# Fitting a minibinder to a Streptomyces oxidoreductase

How do you hold on to a surface made partly of prolines and glycines, and partly of arginines? The first part offers small nonpolar rings and bare backbone. The second offers long, flexible, charged side chains that are comfortable in water. That was the problem posed by our target, an oxidoreductase from an unclassified Streptomyces, or possibly one domain of it.

The target sequence: MSTARPAMSPEKRGTTMLELPTPRLLSDDQRDGRACPWCADPVTEDTGIDLGVRPGPLGTPIHPWACQPCVHRVAVERYGRHPRYCQRCERAPDRCEARRTLGRLVEETR

The starting binder, 78 residues long: NNPNLTPAQREAQRRFEEYLRMLVRFYGEQIAEHIEELEEEGLSEEDRAAVLAEIAELIAHMAENLAEAIEAYAEALQ

Co-folded model of the target and the binder:
Amino acid sequence: MSTARPAMSPEKRGTTMLELPTPRLLSDDQRDGRACPWCADPVTEDTGIDLGVRPGPLGTPIHPWACQPCVHRVAVERYGRHPRYCQRCERAPDRCEARRTLGRLVEETR
Amino acid sequence: NNPNLTPAQREAQRRFEEYLRMLVRFYGEQIAEHIEELEEEGLSEEDRAAVLAEIAELIAHMAENLAEAIEAYAEALQ
């Protein structure tokens, strides 16, 4: 791996699975990772959680970052909702990557 | 019309193409994951409809972002 030493990509960490408010309604600070997209509290590289680069409005990428409490809340909600629609979780829960990733995210943000 | 692109127009084209690749990667991975869910046995009709609704929402968001990107690119070429 030739990049700087990241802890884990947002895709593997699962934060890209967390749905944002409508991107057009986000402020510039929220789009650029200086404020949480859910609560608008300021975030920094030390306090925030990387939600991954995503498509944004008007052909412009956004790079949101969120506070830990909001990531936990949203991840818990997504984790509880996921098994309702995922047959892998009923058949082979150990092999459902989405469930494992969300569960790990919930524990990491506790 | 066959315009020679200025340096600024060529940069806008590069940005547009890079955005398209990101758009396809970001939404395509999520759609593929949901398609795998549809292929599994034992889904109820309600669960199948919910997965299809999630796919439809992803496609709608992707289409909206694409349309906005096309308009921004067309404006940059003026």

The structures and binding effects you will meet, however plausible, are only predictions.

At the start, the binder's first helix laid Y19, M22, L23, F26 and Y27 against the target's proline-rich strands, around P55. Its second helix reached target R24 and L58. At each step, a script mutated the current lead, and the variant was compared with that lead.

## 1. E33F and N65Y

The E33F/N65Y variant's predicted affinity for the target increased. On the first helix, position 33 traded a salt bridge with target R88 for packing against target E97 and A98. On the second, N65 had only grazed target P55 and G56, whereas tyrosine settled against them. Aromatic rings suit proline and exposed backbone, though either mutation could have supplied the gain. Despite losses elsewhere, including binder E64's salt bridge to target R24, this became the current lead.

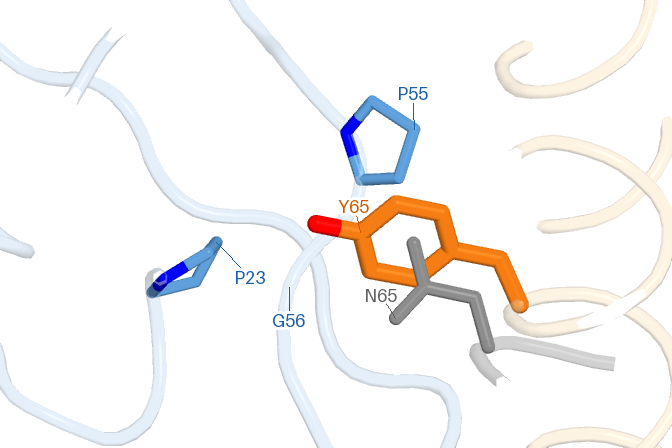
N65Y beside target P23, P55 and G56, with the old side chain gray, the new one orange and target residues blue. Dashes in these pictures mark polar contacts in a single prediction; only those that persist from model to model count as bonds in the text.

## 2. M22Q, L43Y and A50G

For M22Q, L43Y and A50G together, predicted binding went sharply downward. M22 had lain against target V53, R54, P55 and P61; polar glutamine only brushed V53 and P61. In the binder's loop, Y43 gained packing and backbone hydrogen bonds along target Y85 to Q87, apparently too little to compensate. Glycine may also have loosened the second helix. We kept the lead.

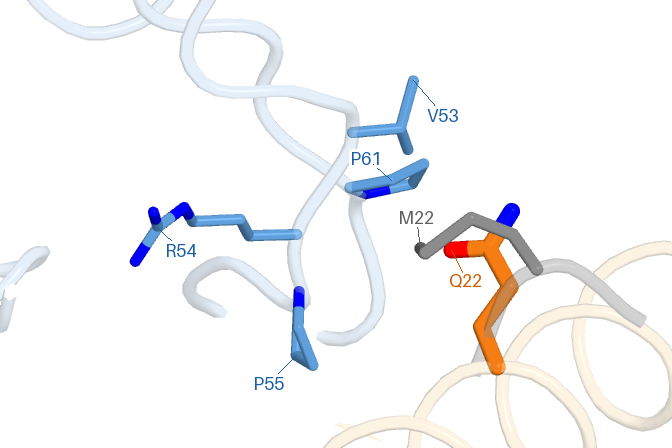
M22Q with target V53, R54, P55 and P61.

## 3. Y19S, V51Y and A69Y

Our calculations predicted that Y19S, V51Y and A69Y would greatly weaken binding. Consider what Y19 had been doing: it covered target P55, G59, T60 and P61 and hydrogen-bonded to the G56 backbone. Serine is too short to span all that. But the variant had no reliable placement, so we could not separate this explanation from the added bulk on the second helix.

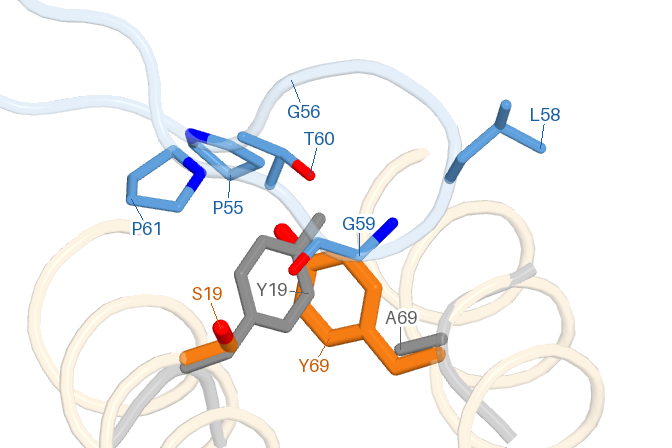
Y19S and A69Y laid onto the earlier pose, with target P55, G56 and L58 through P61.

## 4. Y19H, L43N and A69I

With Y19H, L43N and A69I, the modelled complex formed far less readily. Again, no dependable pose emerged. Histidine keeps a ring, but one smaller and more polar than tyrosine's, plausibly a poorer cover for prolines. Binder L43 and A69 had only skimmed target R88 and G59, respectively, though isoleucine might have crowded the latter.

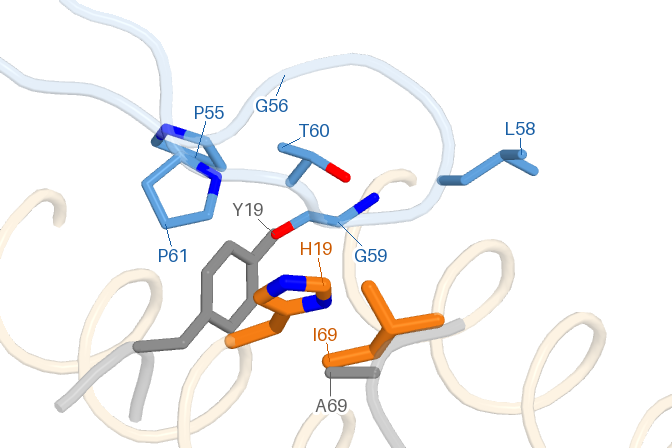
Y19H and A69I with target P55, G56 and L58 through P61.

## 5. E41M and Y65V

As for E41M with Y65V, this binder was predicted to hold the target more loosely than the lead. Valine scarcely reached target P55 and G56, where tyrosine had packed, and binder M22 lost touch with target V53. A new backbone hydrogen bond from M41 to target Q87 and the return of binder E64's salt bridge evidently fell short. This suggested that the ring at 65 was useful.

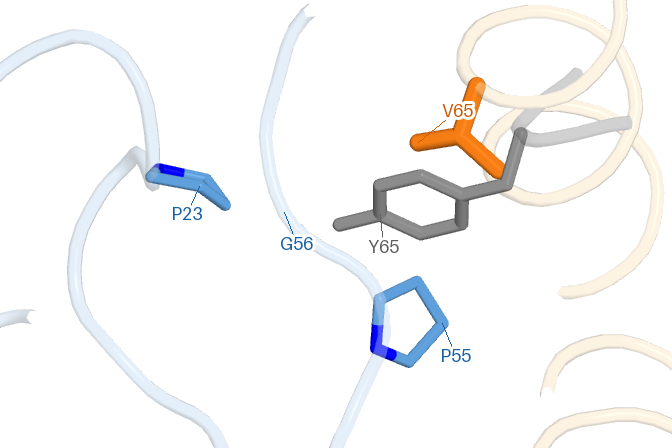
Y65V with target P23, P55 and G56.

## 6. E41R and E68D

The E41R/E68D variant's predicted affinity fell steeply. Aspartate at 68, on the second helix, kept glutamate's packing and backbone hydrogen bond with target L58. But it is one carbon shorter, and the salt bridge to target R24 disappeared. Meanwhile, E41R put a positive charge in a loop that had sat near target R91 and R95. Either change could have hurt the electrostatics.

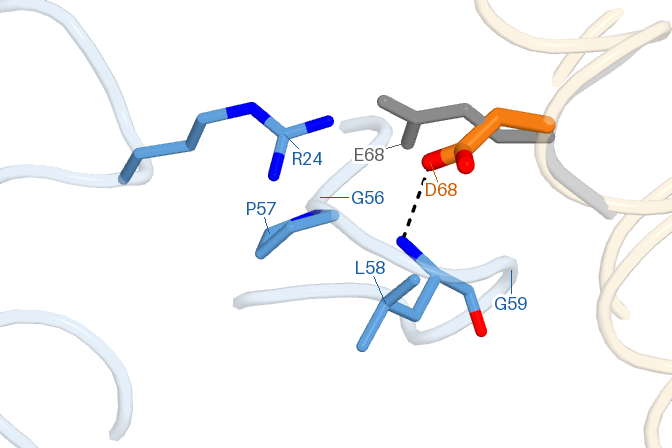
E68D with target R24 and G56 through G59.

## 7. Y19Q, S44Y and D47Y

For Y19Q, S44Y and D47Y, the computed direction of binding was strongly downward. Yet look at the gains: binder Y44 packed against target Q87, and Y47 spread along target R84 to Q87 and hydrogen-bonded to E90. Binder Q19 even kept the hydrogen bond to target G56. What it gave up was packing on P55, T60 and P61, which probably mattered more than the new contacts.

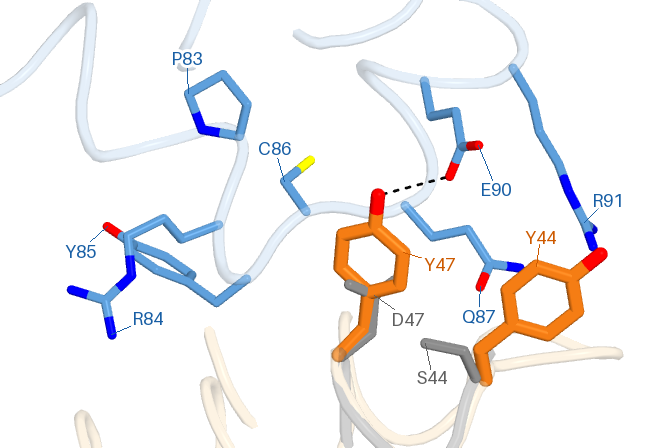
D47Y and S44Y with target P83 through Q87, E90 and R91, the old binder laid onto the new pose.

## 8. E29L, F33Y and E41Q

In the models, E29L, F33Y and E41Q together weakened binding. Leucine removed a like-charge encounter with target E11, which ought to have been welcome. However, the ring at 33 left target E97 and A98 to pack and hydrogen-bond with H82, and Q41 made no lasting contact. The ring's relocation or the lost charge at 41 may have been the cost.

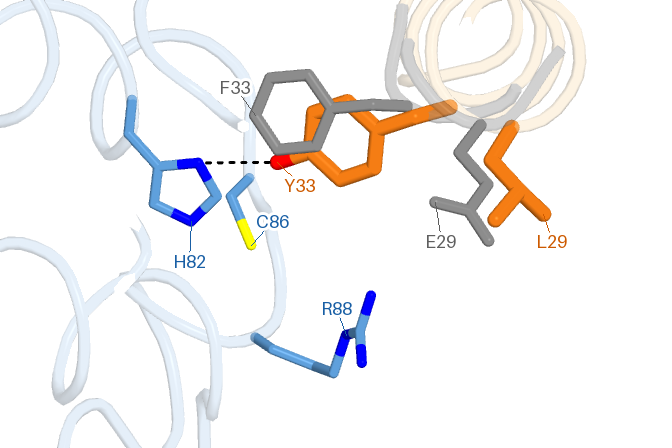
F33Y and E29L with target H82, C86 and R88, the old binder laid onto the new pose.

## 9. Y19T, E37D and E40L

Upon introducing Y19T, E37D and E40L, the complex was predicted to form much less readily, and its arrangement was uncertain. Threonine has a hydroxyl, but nothing like tyrosine's broad face for the target's prolines. The other mutations shortened one binder acid and removed another, both near target R88, so there were several suspects.

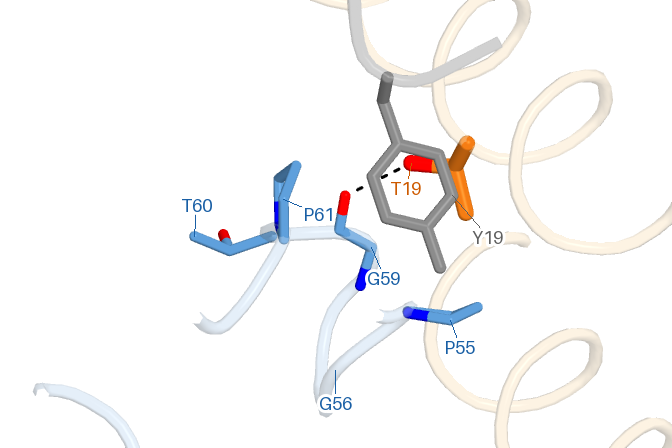
Y19T with target P55, G56, G59, T60 and P61.

## 10. R15Q and E41Q

Turning to R15Q with E41Q, the binder was expected to bind more loosely. Position 15, on the first helix, had no steady contact before or after. Position 41 remained at the fringe near target R91, and some packing was even gained elsewhere. The contacts did not explain this result, although losing a negative charge near arginines could have contributed.

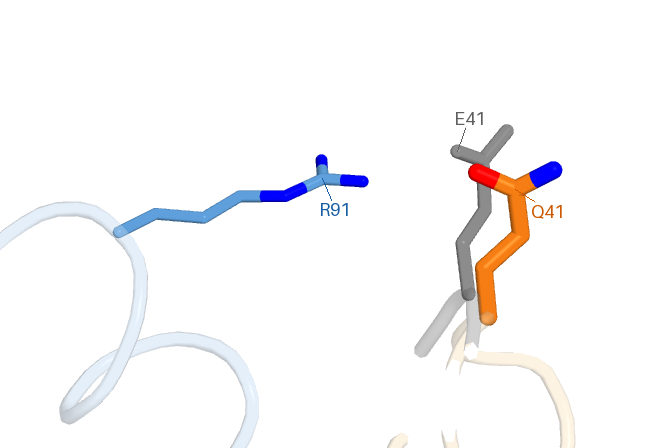
E41Q with target R91, the old binder laid onto the new pose.

## 11. E40D and E68T

The E40D/E68T variant's computed affinity dropped a long way, and no trustworthy pose was found. In the lead, binder E40 had rested against target R88, while E68 had engaged both R24 and L58. Both replacements were shorter, and threonine was also uncharged, so lost reach was a reasonable guess.

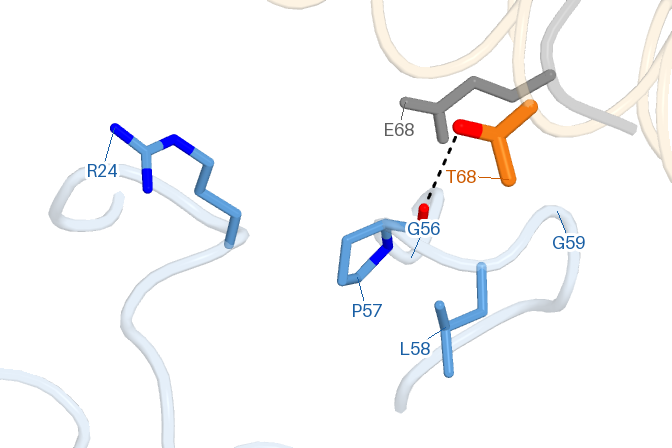
E68T with target R24 and G56 through G59.

## 12. F26M, E57Q and A69L

F26M, E57Q and A69L sent predicted binding far downward, leaving the placement unresolved. F26 had pressed its ring against target R54 and P55, and flexible methionine might have done that job less well. E57Q removed an acid near target E19, in principle a relief. Notice also that this variant, like the earlier ones that enlarged binder A69 beside target G59, lacked a clear pose.

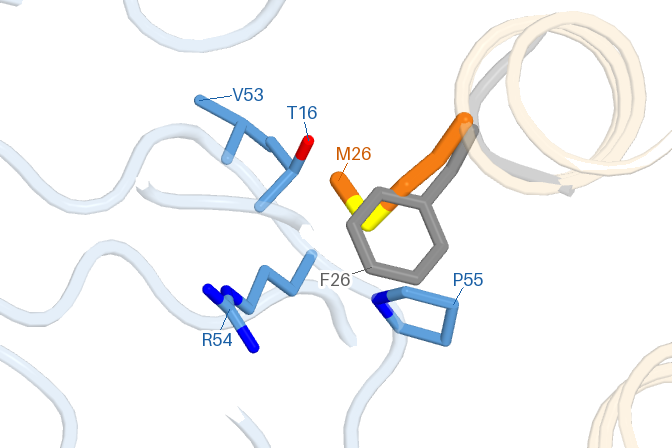
F26M laid onto the earlier pose, with target T16, V53, R54 and P55.

## 13. R25N, E40I and E41A

The calculations predicted much weaker binding for R25N, E40I and E41A. On the first helix, asparagine gave up R25's salt bridge to target E11. In the loop, I40 packed on target Q87 instead of R88, and A41 made no steady contact. Binder F33 also slipped off target A98. All three mutations removed a charge that had sat near an opposite one, a likely source of the loss.

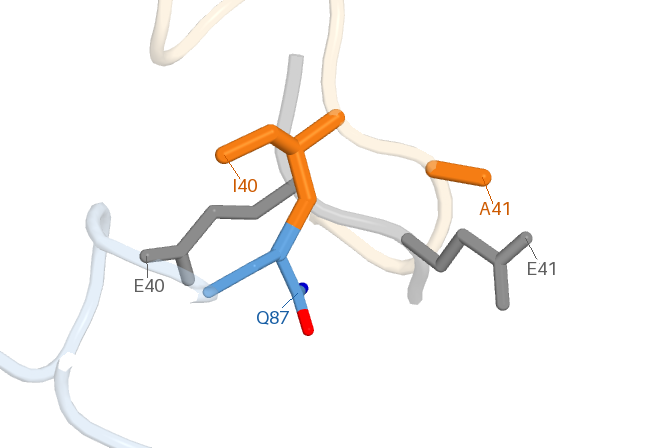
E40I and E41A with target Q87, the old binder laid onto the new pose.

## 14. F26M, E37Q and E68D

With F26M, E37Q and E68D, the modelled complex formed much less readily. This time we could see M26, and it still packed on target R54 and P55. Binder Q37 picked up target Y85, while F33 lost A98. And D68, just as in step 6, held target L58 but missed R24. That repetition pointed to the shortened acid, without clearing the other mutations.

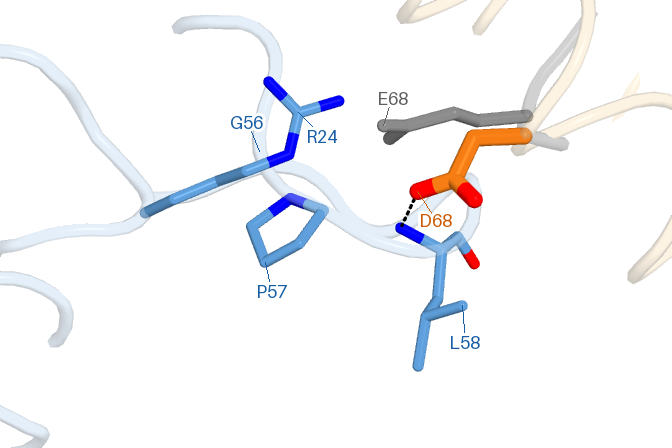
E68D with target R24, G56, P57 and L58.

## 15. Y19S and F26E

And Y19S with F26E? That binder was predicted to bind far more loosely, with no convincing pose. Both aromatic rings had leaned on target P55 from the first helix. Glutamate might in principle have paired with target R54, but a charge and a small hydroxyl were probably poor substitutes over a proline.

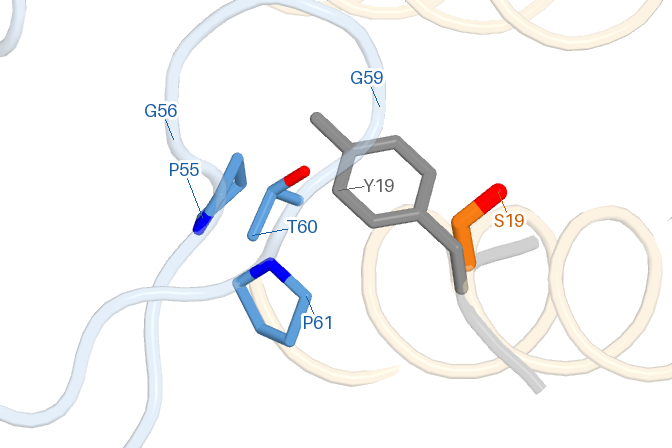
Y19S laid onto the earlier pose, with target P55, G56, G59, T60 and P61.

## 16. Y19F, F33H and E68V

The predicted affinity of the Y19F/F33H/E68V variant decreased greatly. Binder F19 still covered target P55, G59 and T60, but lost P61 and, lacking a hydroxyl, the hydrogen bond to G56. Binder H33 left target E97 and A98 and merely brushed H82. V68 kept its packing on target L58 but neither polar interaction. So tyrosine's hydroxyl may have mattered, although this step could not isolate it.

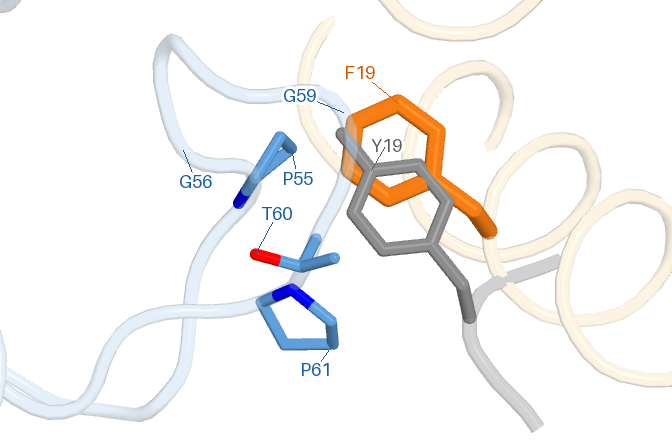
Y19F with target P55, G56, G59, T60 and P61.

## 17. F26Q, E41W and E46R

For F26Q, E41W and E46R, the predicted change in binding was steeply downward. Binder Q26 kept target P55 but lost R54, and neither W41 nor R46 found a steady partner. The whole binder shifted: its Y19 came off target P61, F33 off A98, and Y65 off P55, toward P57. Perhaps the ring at 26 had helped seat its neighbors, though the binder had also become more positive against an arginine-rich target.

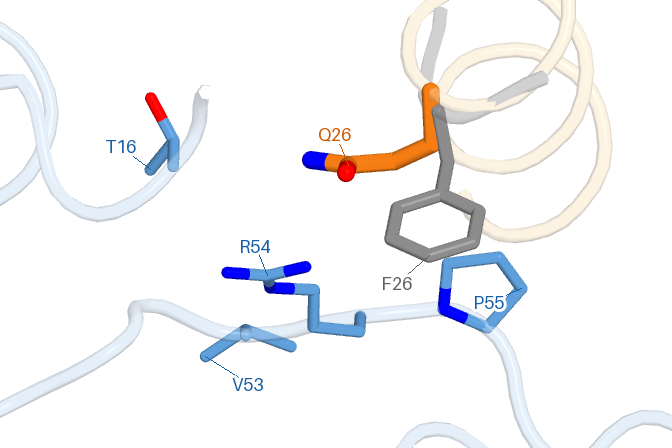
F26Q with target T16, V53, R54 and P55, the old binder laid onto the new pose.

## 18. M22L, E29D and H34R

Our calculations predicted that M22L, E29D and H34R, all on the first helix, would strengthen binding. Leucine preserved methionine's packing on target V53, R54, P55 and P61. Aspartate withdrew from the like charge of target E11. Arginine, where histidine had made no steady contact, formed a salt bridge with target E19, albeit near positive R78. Binder E54 also paired with target R81, and Y65 extended to P57. Better charge matching was a plausible reason, but the credit stayed shared. This became the current lead.

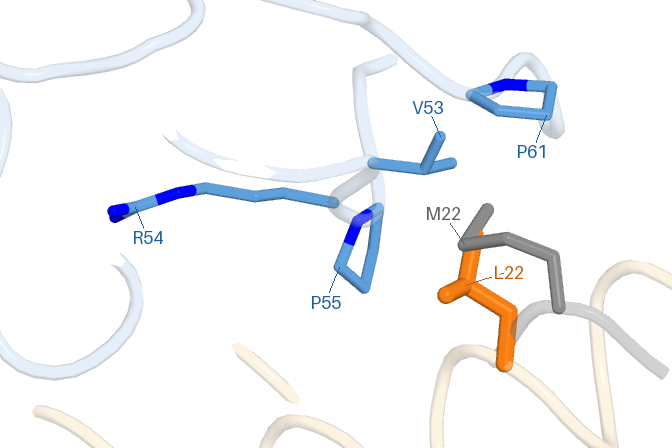
M22L with target V53, R54, P55 and P61.

## What this target wants from a binder

That last lead was the best overall, carrying E33F, N65Y, M22L, E29D and H34R. Its interface was modelled with confidence, and its predicted binding was far better than at the start.

The final sequence: NNPNLTPAQREAQRRFEEYLRLLVRFYGDQIAFRIEELEEEGLSEEDRAAVLAEIAELIAHMAEYLAEAIEAYAEALQ

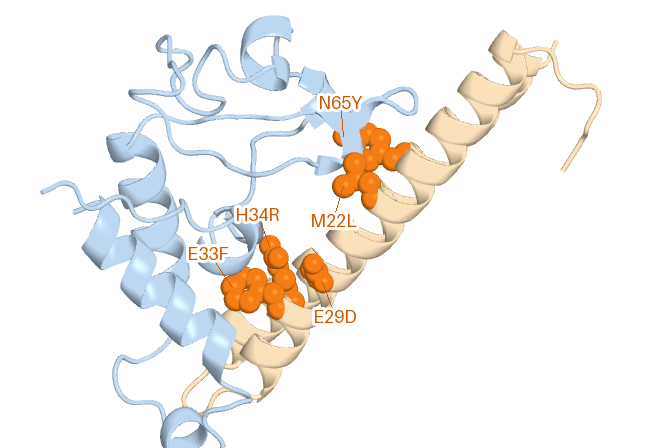
The final complex, with the target pale blue, the binder pale orange and side chains that differ from the start as orange spheres.

So what do the predictions favor, remembering that mutations always came in groups? First, broad nonpolar cover around target P55. On the binder, that means tyrosine at 19, with its hydrogen bond to target G56, leucine or methionine at 22, and aromatic rings at 26 and 65, supported by the untested L23 and Y27. Phenylalanine at 33 adds a second patch, finally against target M17, R78 and A98.

Second, they favor long charged side chains facing opposite charges. In the final model, binder E37 and E54 paired with target R78, E54 also with R81, E40 with R88, E41 with R91, and R34 with E19. Glutamate was also preferred at 68, against target L58, although its salt bridge to R24 was absent from that model.

Finally, the predictions argue against small or more polar replacements over the prolines, against shortening or neutralizing the acids near the arginines, and, more tentatively, against bulk at binder position 69. Extra contacts around target Q87 never made up for a thinner cover over P55.